Antibody designs against a stress-response A/B barrel protein

The target is the stress-response A/B barrel domain-containing protein from Chara braunii.

Target sequence: MLRHVALLEMKDGTPDSAVAGILTELESLKRTLPAEVKLVNYTFGQDAGLVPSGNAHVAVVADFEDEDGYRAYQSNAEHQAIIKNFIIPHLRKLTTSQFIIKA

Starting antibody Fv, numbered sequentially along each chain: VH: QVQLVESGPGLVQPSQSLSITCTVSGFSLNSGGVHWVRQSPGKGLEWLGVIQFDIFKEYNAAFISRLSITKDNSKSQVFFKMNSLQPNDTAVYYCDRVDVDLNAMQYWGQGTLVTVSA VL: DVLMTQSPLSLPVSLGDQASISCRSSQTIPERGGYRPLEWYLQKPGQSPKLLIYKVSNRAYGVPDRFSGSGSGTDFTLKISRVEAEDLGVYYCFQSSHDPATFGGGTKLEIK

Backbone model:
Amino acid sequence: MLRHVALLEMKDGTPDSAVAGILTELESLKRTLPAEVKLVNYTFGQDAGLVPSGNAHVAVVADFEDEDGYRAYQSNAEHQAIIKNFIIPHLRKLTTSQFIIKA
Amino acid sequence: QVQLVESGPGLVQPSQSLSITCTVSGFSLNSGGVHWVRQSPGKGLEWLGVIQFDIFKEYNAAFISRLSITKDNSKSQVFFKMNSLQPNDTAVYYCDRVDVDLNAMQYWGQGTLVTVSA
Amino acid sequence: DVLMTQSPLSLPVSLGDQASISCRSSQTIPERGGYRPLEWYLQKPGQSPKLLIYKVSNRAYGVPDRFSGSGSGTDFTLKISRVEAEDLGVYYCFQSSHDPATFGGGTKLEIK
Repeated sequence: MLRHVALLEMKDGTPDSAVAGILTELESLKRTLPAEVKLVNYTFGQDAGLVPSGNAHVAVVADFEDEDGYRAYQSNAEHQAIIKNFIIPHLRKLTTSQFIIKA
Repeated sequence: QVQLVESGPGLVQPSQSLSITCTVSGFSLNSGGVHWVRQSPGKGLEWLGVIQFDIFKEYNAAFISRLSITKDNSKSQVFFKMNSLQPNDTAVYYCDRVDVDLNAMQYWGQGTLVTVSA
Repeated sequence: DVLMTQSPLSLPVSLGDQASISCRSSQTIPERGGYRPLEWYLQKPGQSPKLLIYKVSNRAYGVPDRFSGSGSGTDFTLKISRVEAEDLGVYYCFQSSHDPATFGGGTKLEIK
């Protein structure tokens, strides 16, 4: 199983409504991603505020059966539209990692 | 300070591939994006594509069948490859950095002239 | 593709004149999240384009306040309140709301 993690640092002054919009679009994507994505788990949320500063503002965690599923996710048109229209306008920095999880 | 420098072949034969390397300094490639734009006497300024934040690539539909944009974050380089060049692909090719706060192409390379022989 | 039509193609001025450059898009350039990606660039001979205005009306770093941008929908305007010699060159509008992003054809600001 392949786990993908994305940590989004938003620009200073990004409104709460912009972050809420990102999360809403990801909930919609969760329901519409096609079977070839082989999605096992898809979890995302706003930083809980437990650390005073330095944390990313949004985290996305996606689990796929295999690398082919991850690549189908990357190239998915609805996902790319969300990135372009909802994420990139407010994004300062992105950090990602992909790693294997053994059963 | 932010800088971009294009390095290309100058002269290309018809039907061959074009490869241009954009070497960047003063910013990280995992923050913001790099656009590619060309300028020709016949067509003016044309947006070709973008690579942003490791998660987003977009190509102008007119070029999508023959264009590839990739990058190496550790080398601070963006790679532009376009196949099947013809004489009307002769242009100055620019790589450009989007300023993250402006969301606009604030920093331009000097451009590299690519001539496709007739 | 969204066509960006600029007028005039050439704008002869005297130094100190006010100048106005129009850019019309073939489709509405929508505002998304407080953001309308309509920009203006100036290119002087032998140089790369330089960003003047972003988000319709905001001046880029170091751009003098004699430059102002305005507009909405399909109609956008760049104004220069008092033209100086350093302002001469070709001005381009640009949109990146619709795919692909597109430039206008340019307006040459030149001395009478």

All structures and effects here come from comparing computed models, not from measurement.

Q: Heavy N30 in CDR-H1 grazes target K93 and L94, and heavy F56 in CDR-H2 packs against target I83, K84 and I88. With the starting design as the reference, what does heavy N30V/F56D do?

A: It is predicted to destabilize the complex greatly, leaving no reliable pose. A charged aspartate probably suits the isoleucine surface poorly, though either replacement could be responsible.

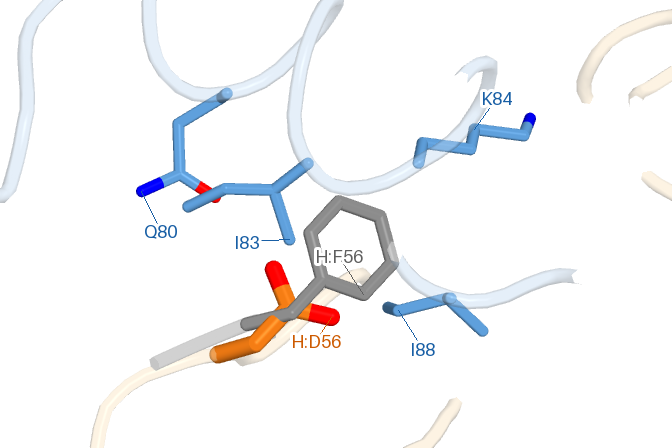
Heavy F56D near target I83, K84 and I88, with the old side chain gray, the new one orange and the target blue. Each close-up shows one of several predicted models, with close polar atoms joined by dashes; the discussion ignores those that don't recur across predictions.

Q: Heavy N103 in CDR-H3 hydrogen-bonds to target K11 and the P89 backbone, while light S97 in CDR-L3 makes no steady contact. How does heavy N103F/light S97M fare?

A: Predicted binding is much weaker, and the placement is uncertain. Phenylalanine cannot form the amide's hydrogen bonds, which may contribute.

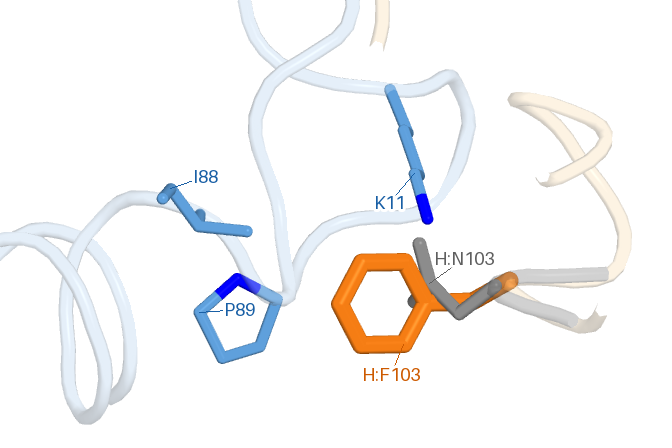
Heavy N103F near target K11, I88 and P89.

Q: Heavy I55 in CDR-H2 lies against target I83 and L94, its backbone bonded to Q80. What follows from heavy I55L/N103V, which also replaces the amide bonded to target K11?

A: The pair is predicted to be strongly deleterious, with no dependable pose. Leucine stays hydrophobic but changes shape, and valine lacks a polar group. Either could matter.

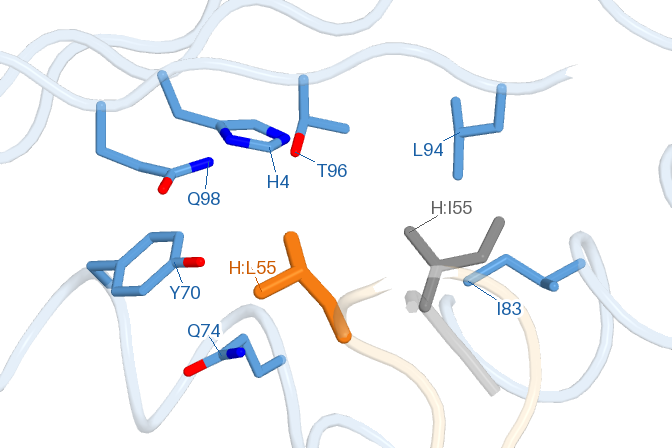
Heavy I55L near target Q74, I83 and L94.

Q: Heavy Q52 in CDR-H2 touches target I88. Heavy V100 in CDR-H3 touches target K11 and R92, and its backbone bonds to K11. What about heavy Q52F/V100N?

A: The pair is predicted to be neutral, so the reference stays. Heavy F52 still meets target I88, and heavy N100 keeps the K11 contacts but loses R92. A backbone bond needs no particular side chain, which may explain the tolerance.

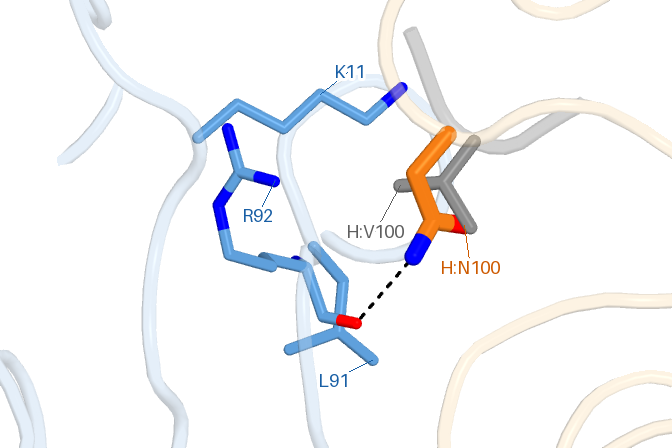
Heavy V100N near target K11, L91 and R92.

Q: Heavy F53 in CDR-H2 covers target I88, L91, R92 and L94, and heavy D101 in CDR-H3 forms a salt bridge with R92. What does heavy F53W/D101E do?

A: It is predicted to stabilize the complex and becomes the reference. The larger ring also reaches target K93, but heavy E101 only brushes K11 and R92, and heavy V100 stops packing on K11. These contacts do not clearly explain the gain.

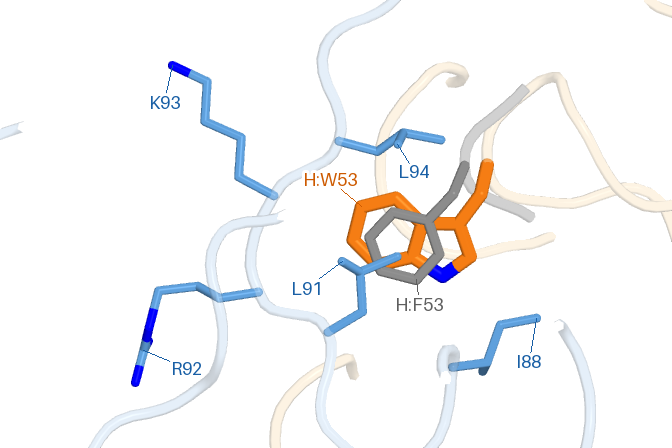
Heavy F53W near target I88, L91, R92, K93 and L94.

Q: Heavy N103 now just skims target K11, I88 and P89, while light D99 in CDR-L3 forms a salt bridge with target K84. How does heavy N103G/light D99E compare?

A: Predicted binding is far weaker, with no settled pose. The acidic charge is retained, so its longer reach or a loop loosened by glycine may be at fault.

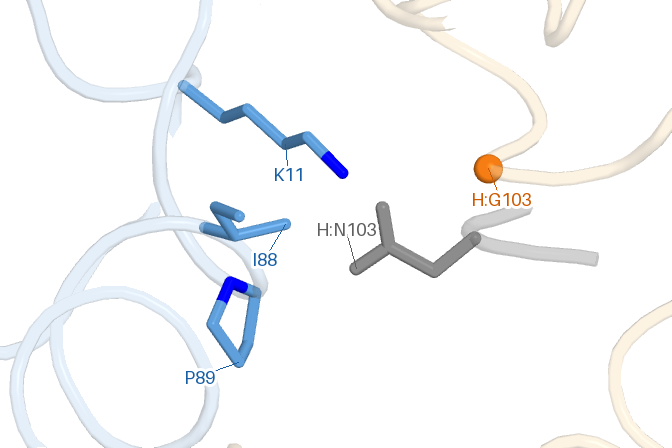
Heavy N103G near target K11, I88 and P89.

Q: Heavy I55 still rests on target I83 and L94, and heavy N103 lies lightly against target K11, I88 and P89. What is the effect of heavy I55Q/N103M?

A: A large destabilization is predicted, and no pose is trustworthy. Putting a polar group on a hydrophobic patch while removing one beside a lysine plausibly mismatches both sites.

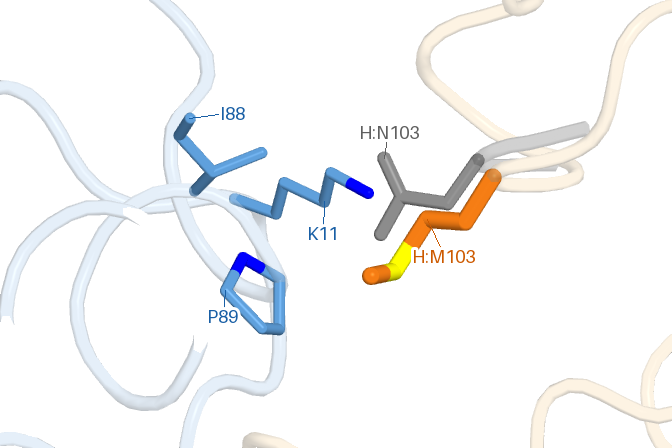
Heavy N103M, laid onto the earlier pose, near target K11, I88 and P89.

Q: The backbone of light G33 in CDR-L1 bonds to target H90, near heavy N103's glancing contact with P89. What happens with heavy N103W/light G33V?

A: This design is predicted to be highly deleterious and has no reliable placement. Both replacements add bulk, perhaps crowding this target loop.

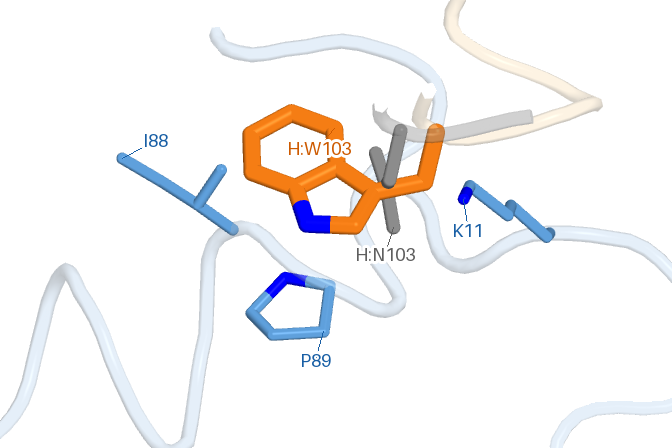
Heavy N103W near target K11, I88 and P89.

Q: Heavy W53 spans target I88 and L91 through L94, while light P37 in CDR-L1 has no lasting contact. What does heavy W53F/light P37F do?

A: Predicted binding is stronger, making this the reference. Heavy F53 keeps target I88, L91 and L94, and light F37 packs on target P89. Heavy N103 gains a bond to the target I88 backbone, although light K55 comes near the like-charged target K11. Aromatic rings pack well on proline, so that contact may help.

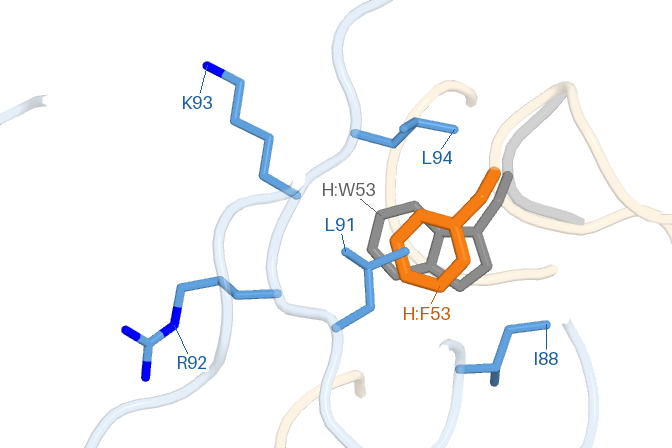
Heavy W53F near target I88, L91, R92, K93 and L94.

Q: Heavy Q52 contacts target I88, and light D99 pairs with target K84. How does heavy Q52E/light D99N fare?

A: It is predicted to be beneficial and is carried forward as the reference. Heavy E52 stays on target I88, while light N99 gives up the salt bridge. Heavy F53 gains target R92, the heavy K57 backbone bonds to target Q80, and heavy E58 packs on target K84. A like-charge encounter between light R32 and target K84 disappears. This resettling may outweigh the lost bridge.

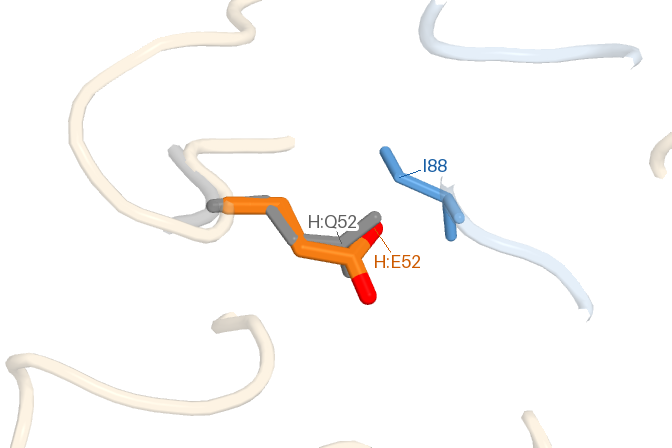
Heavy Q52E beside target I88.

Q: Heavy F53 now lies along target L91 through L94. Heavy N103 bonds to target K11 and the I88 backbone and packs on P89. What does heavy F53W/N103S give?

A: Predicted binding is weaker. Heavy W53 contacts target I88, L91 and L94, and heavy S103 keeps only the K11 bond. Backbone bonds from heavy K57 to target Q80 and heavy E101 to target K11 vanish. Serine may be too short to bridge the site.

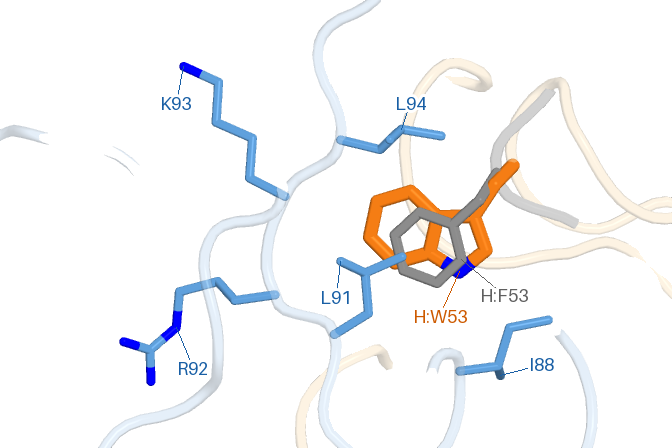
Heavy F53W near target I88, L91, R92, K93 and L94.

Q: Heavy F56 packs against target Q80, I83, K84 and I88, and the light G33 backbone bonds to target N85 and H90. What about heavy F56H/light G33K?

A: The pair is predicted to destabilize the complex severely, without a credible pose. Histidine offers less hydrophobic surface, and lysine may not fit where the backbone approaches so closely.

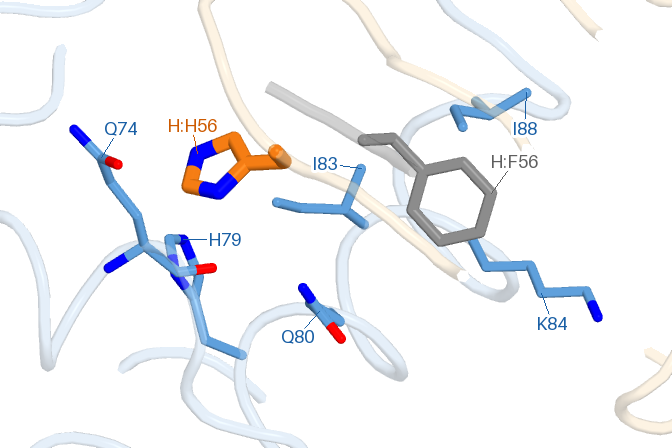
Heavy F56H near target Q80, I83, K84 and I88.

Q: Heavy F53 covers target L91 through L94, and light H98 in CDR-L3 grazes target K84. What comes of heavy F53E/light H98W?

A: Predicted binding is much weaker and the pose unresolved. Despite target R92 and K93 nearby, glutamate probably cannot substitute for a ring against the leucines. The added tryptophan may also interfere.

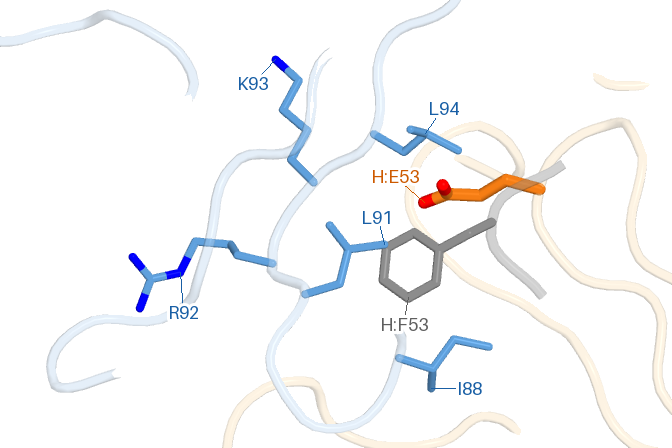
Heavy F53E, laid onto the earlier pose, near target L91, R92, K93 and L94.

Q: Heavy E58 in CDR-H2 packs on target K84 and forms a salt bridge with it, while heavy F53 rests on target L91 through L94. How does heavy F53W/E58S compare?

A: It is predicted to be strongly deleterious. Heavy W53 keeps those contacts and adds target I88, but heavy S58 loses hold of the target and heavy N103 leaves P89. The missing salt bridge is the likelier cause, though it is not isolated.

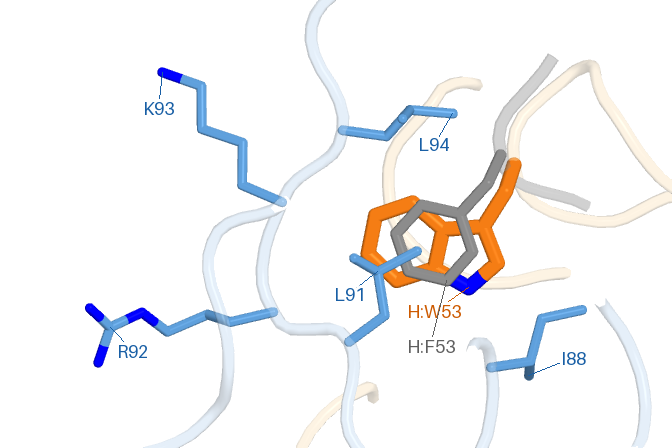
Heavy F53W near target I88, L91, R92, K93 and L94.

Q: Heavy S31 in CDR-H1 brushes target R92, and heavy E52 sits against target I88. What does heavy S31Y/E52G do?

A: A large loss of stability is predicted, with no convincing pose. Tyrosine may crowd the target strand, or glycine may leave I88 uncovered.

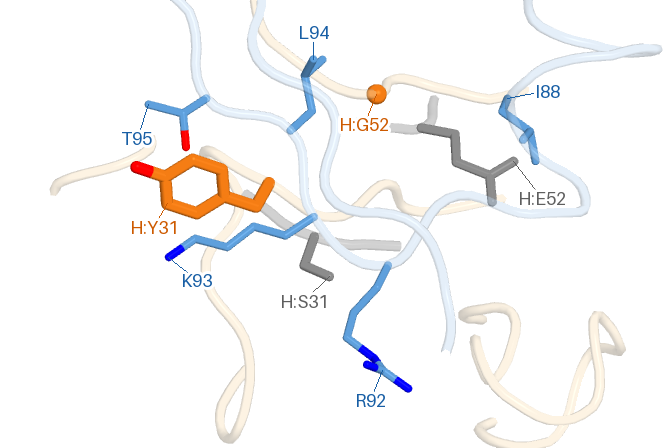
Heavy S31Y/E52G, laid onto the earlier pose, near target I88, R92, K93 and L94.

Q: Heavy F56 covers target Q80, I83, K84 and I88, and light F37 covers target P89. What is the result of heavy F56S/light F37Y?

A: Predicted binding is far weaker. Heavy S56 bonds to target Q80 but loses the packing, and light Y37 scarcely reaches P89. The heavy K57 and E101 backbone bonds go, heavy F53 leaves target R92, and light R32 again nears the like-charged target K84. A hydrogen bond seems poor compensation for the lost ring.

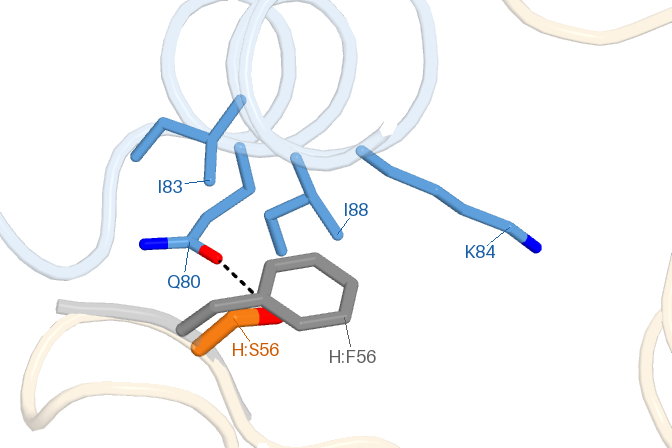
Heavy F56S near target Q80, I83, K84 and I88.

Q: Heavy N103 links target K11, I88 and P89, and the light S97 backbone now bonds to target K84. How does heavy N103D/light S97G fare?

A: It is predicted to be deleterious. Heavy D103 forms a salt bridge with target K11 but loses I88 and P89, and light G97 only grazes K84. Light F37 leaves target P89, and bonds from heavy E101 to target K11 and light R32 to target K84 are lost. Aspartate, unlike asparagine, cannot donate a hydrogen bond to a backbone carbonyl, which may matter here.

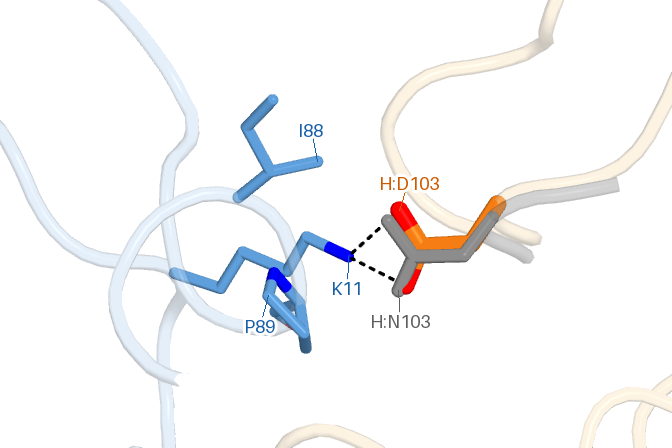
Heavy N103D near target K11, I88 and P89.

Q: Heavy I55 packs on target I83 and L94 with its backbone bonded to Q80, and light F37 rests on target P89. What does heavy I55F/light F37Q do?

A: It is predicted to destabilize the complex greatly. Heavy F55 keeps the packing but loses the Q80 bond, the heavy K57 and E101 backbone bonds break, and heavy F53 leaves target R92. Light Q37 has no steady contact, although light Y35 and heavy N103 pick up contacts with target P89. The bulkier ring may displace CDR-H2, compounding the loss of light F37.

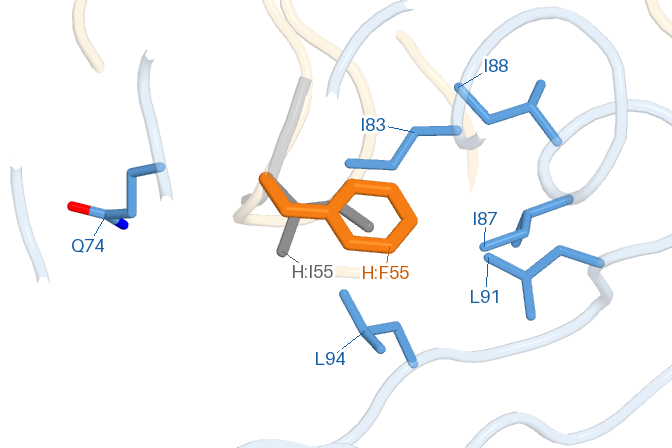
Heavy I55F near target I83, I88, L91 and L94.

The best design overall carries heavy Q52E/D101E and light P37F/D99N. Its modelled interface is confident, and its predicted binding is far stronger than that of the starting design.

Final sequence: VH: QVQLVESGPGLVQPSQSLSITCTVSGFSLNSGGVHWVRQSPGKGLEWLGVIEFDIFKEYNAAFISRLSITKDNSKSQVFFKMNSLQPNDTAVYYCDRVDVELNAMQYWGQGTLVTVSA VL: DVLMTQSPLSLPVSLGDQASISCRSSQTIPERGGYRFLEWYLQKPGQSPKLLIYKVSNRAYGVPDRFSGSGSGTDFTLKISRVEAEDLGVYYCFQSSHNPATFGGGTKLEIK

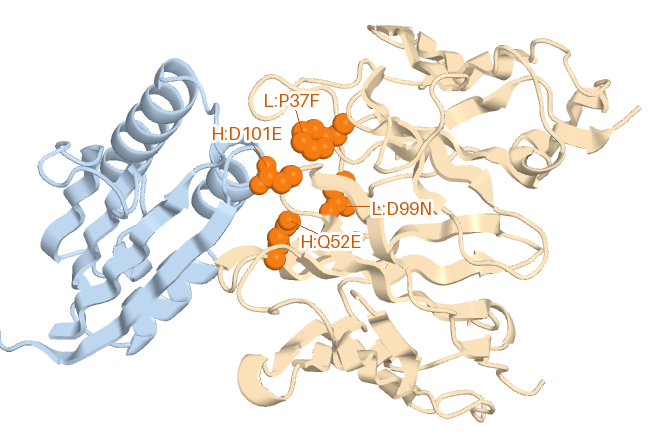
The final complex, with the target pale blue, the binder pale orange and side chains that differ from the start as orange spheres.

Because replacements come in pairs, individual preferences remain inferences. The predictions favor hydrophobic cover for target I83, I88, L91 and L94, supplied by a ring at heavy 53, isoleucine at heavy 55 and phenylalanine at heavy 56. They also favor phenylalanine at light 37 against target P89.

Around that patch, the models favor acids at heavy 58 and 101, facing target K84 and R92, and asparagine at heavy 103, bridging target K11 and the I88 backbone. Glycine at light 33 lets the backbone approach target N85 and H90. Heavy 52 accepts glutamine, glutamate or phenylalanine, and the light 99 salt bridge appears dispensable. The predictions argue against polar residues on the hydrophobic patch, bulk at light 33 and replacing heavy N103, even to gain a salt bridge.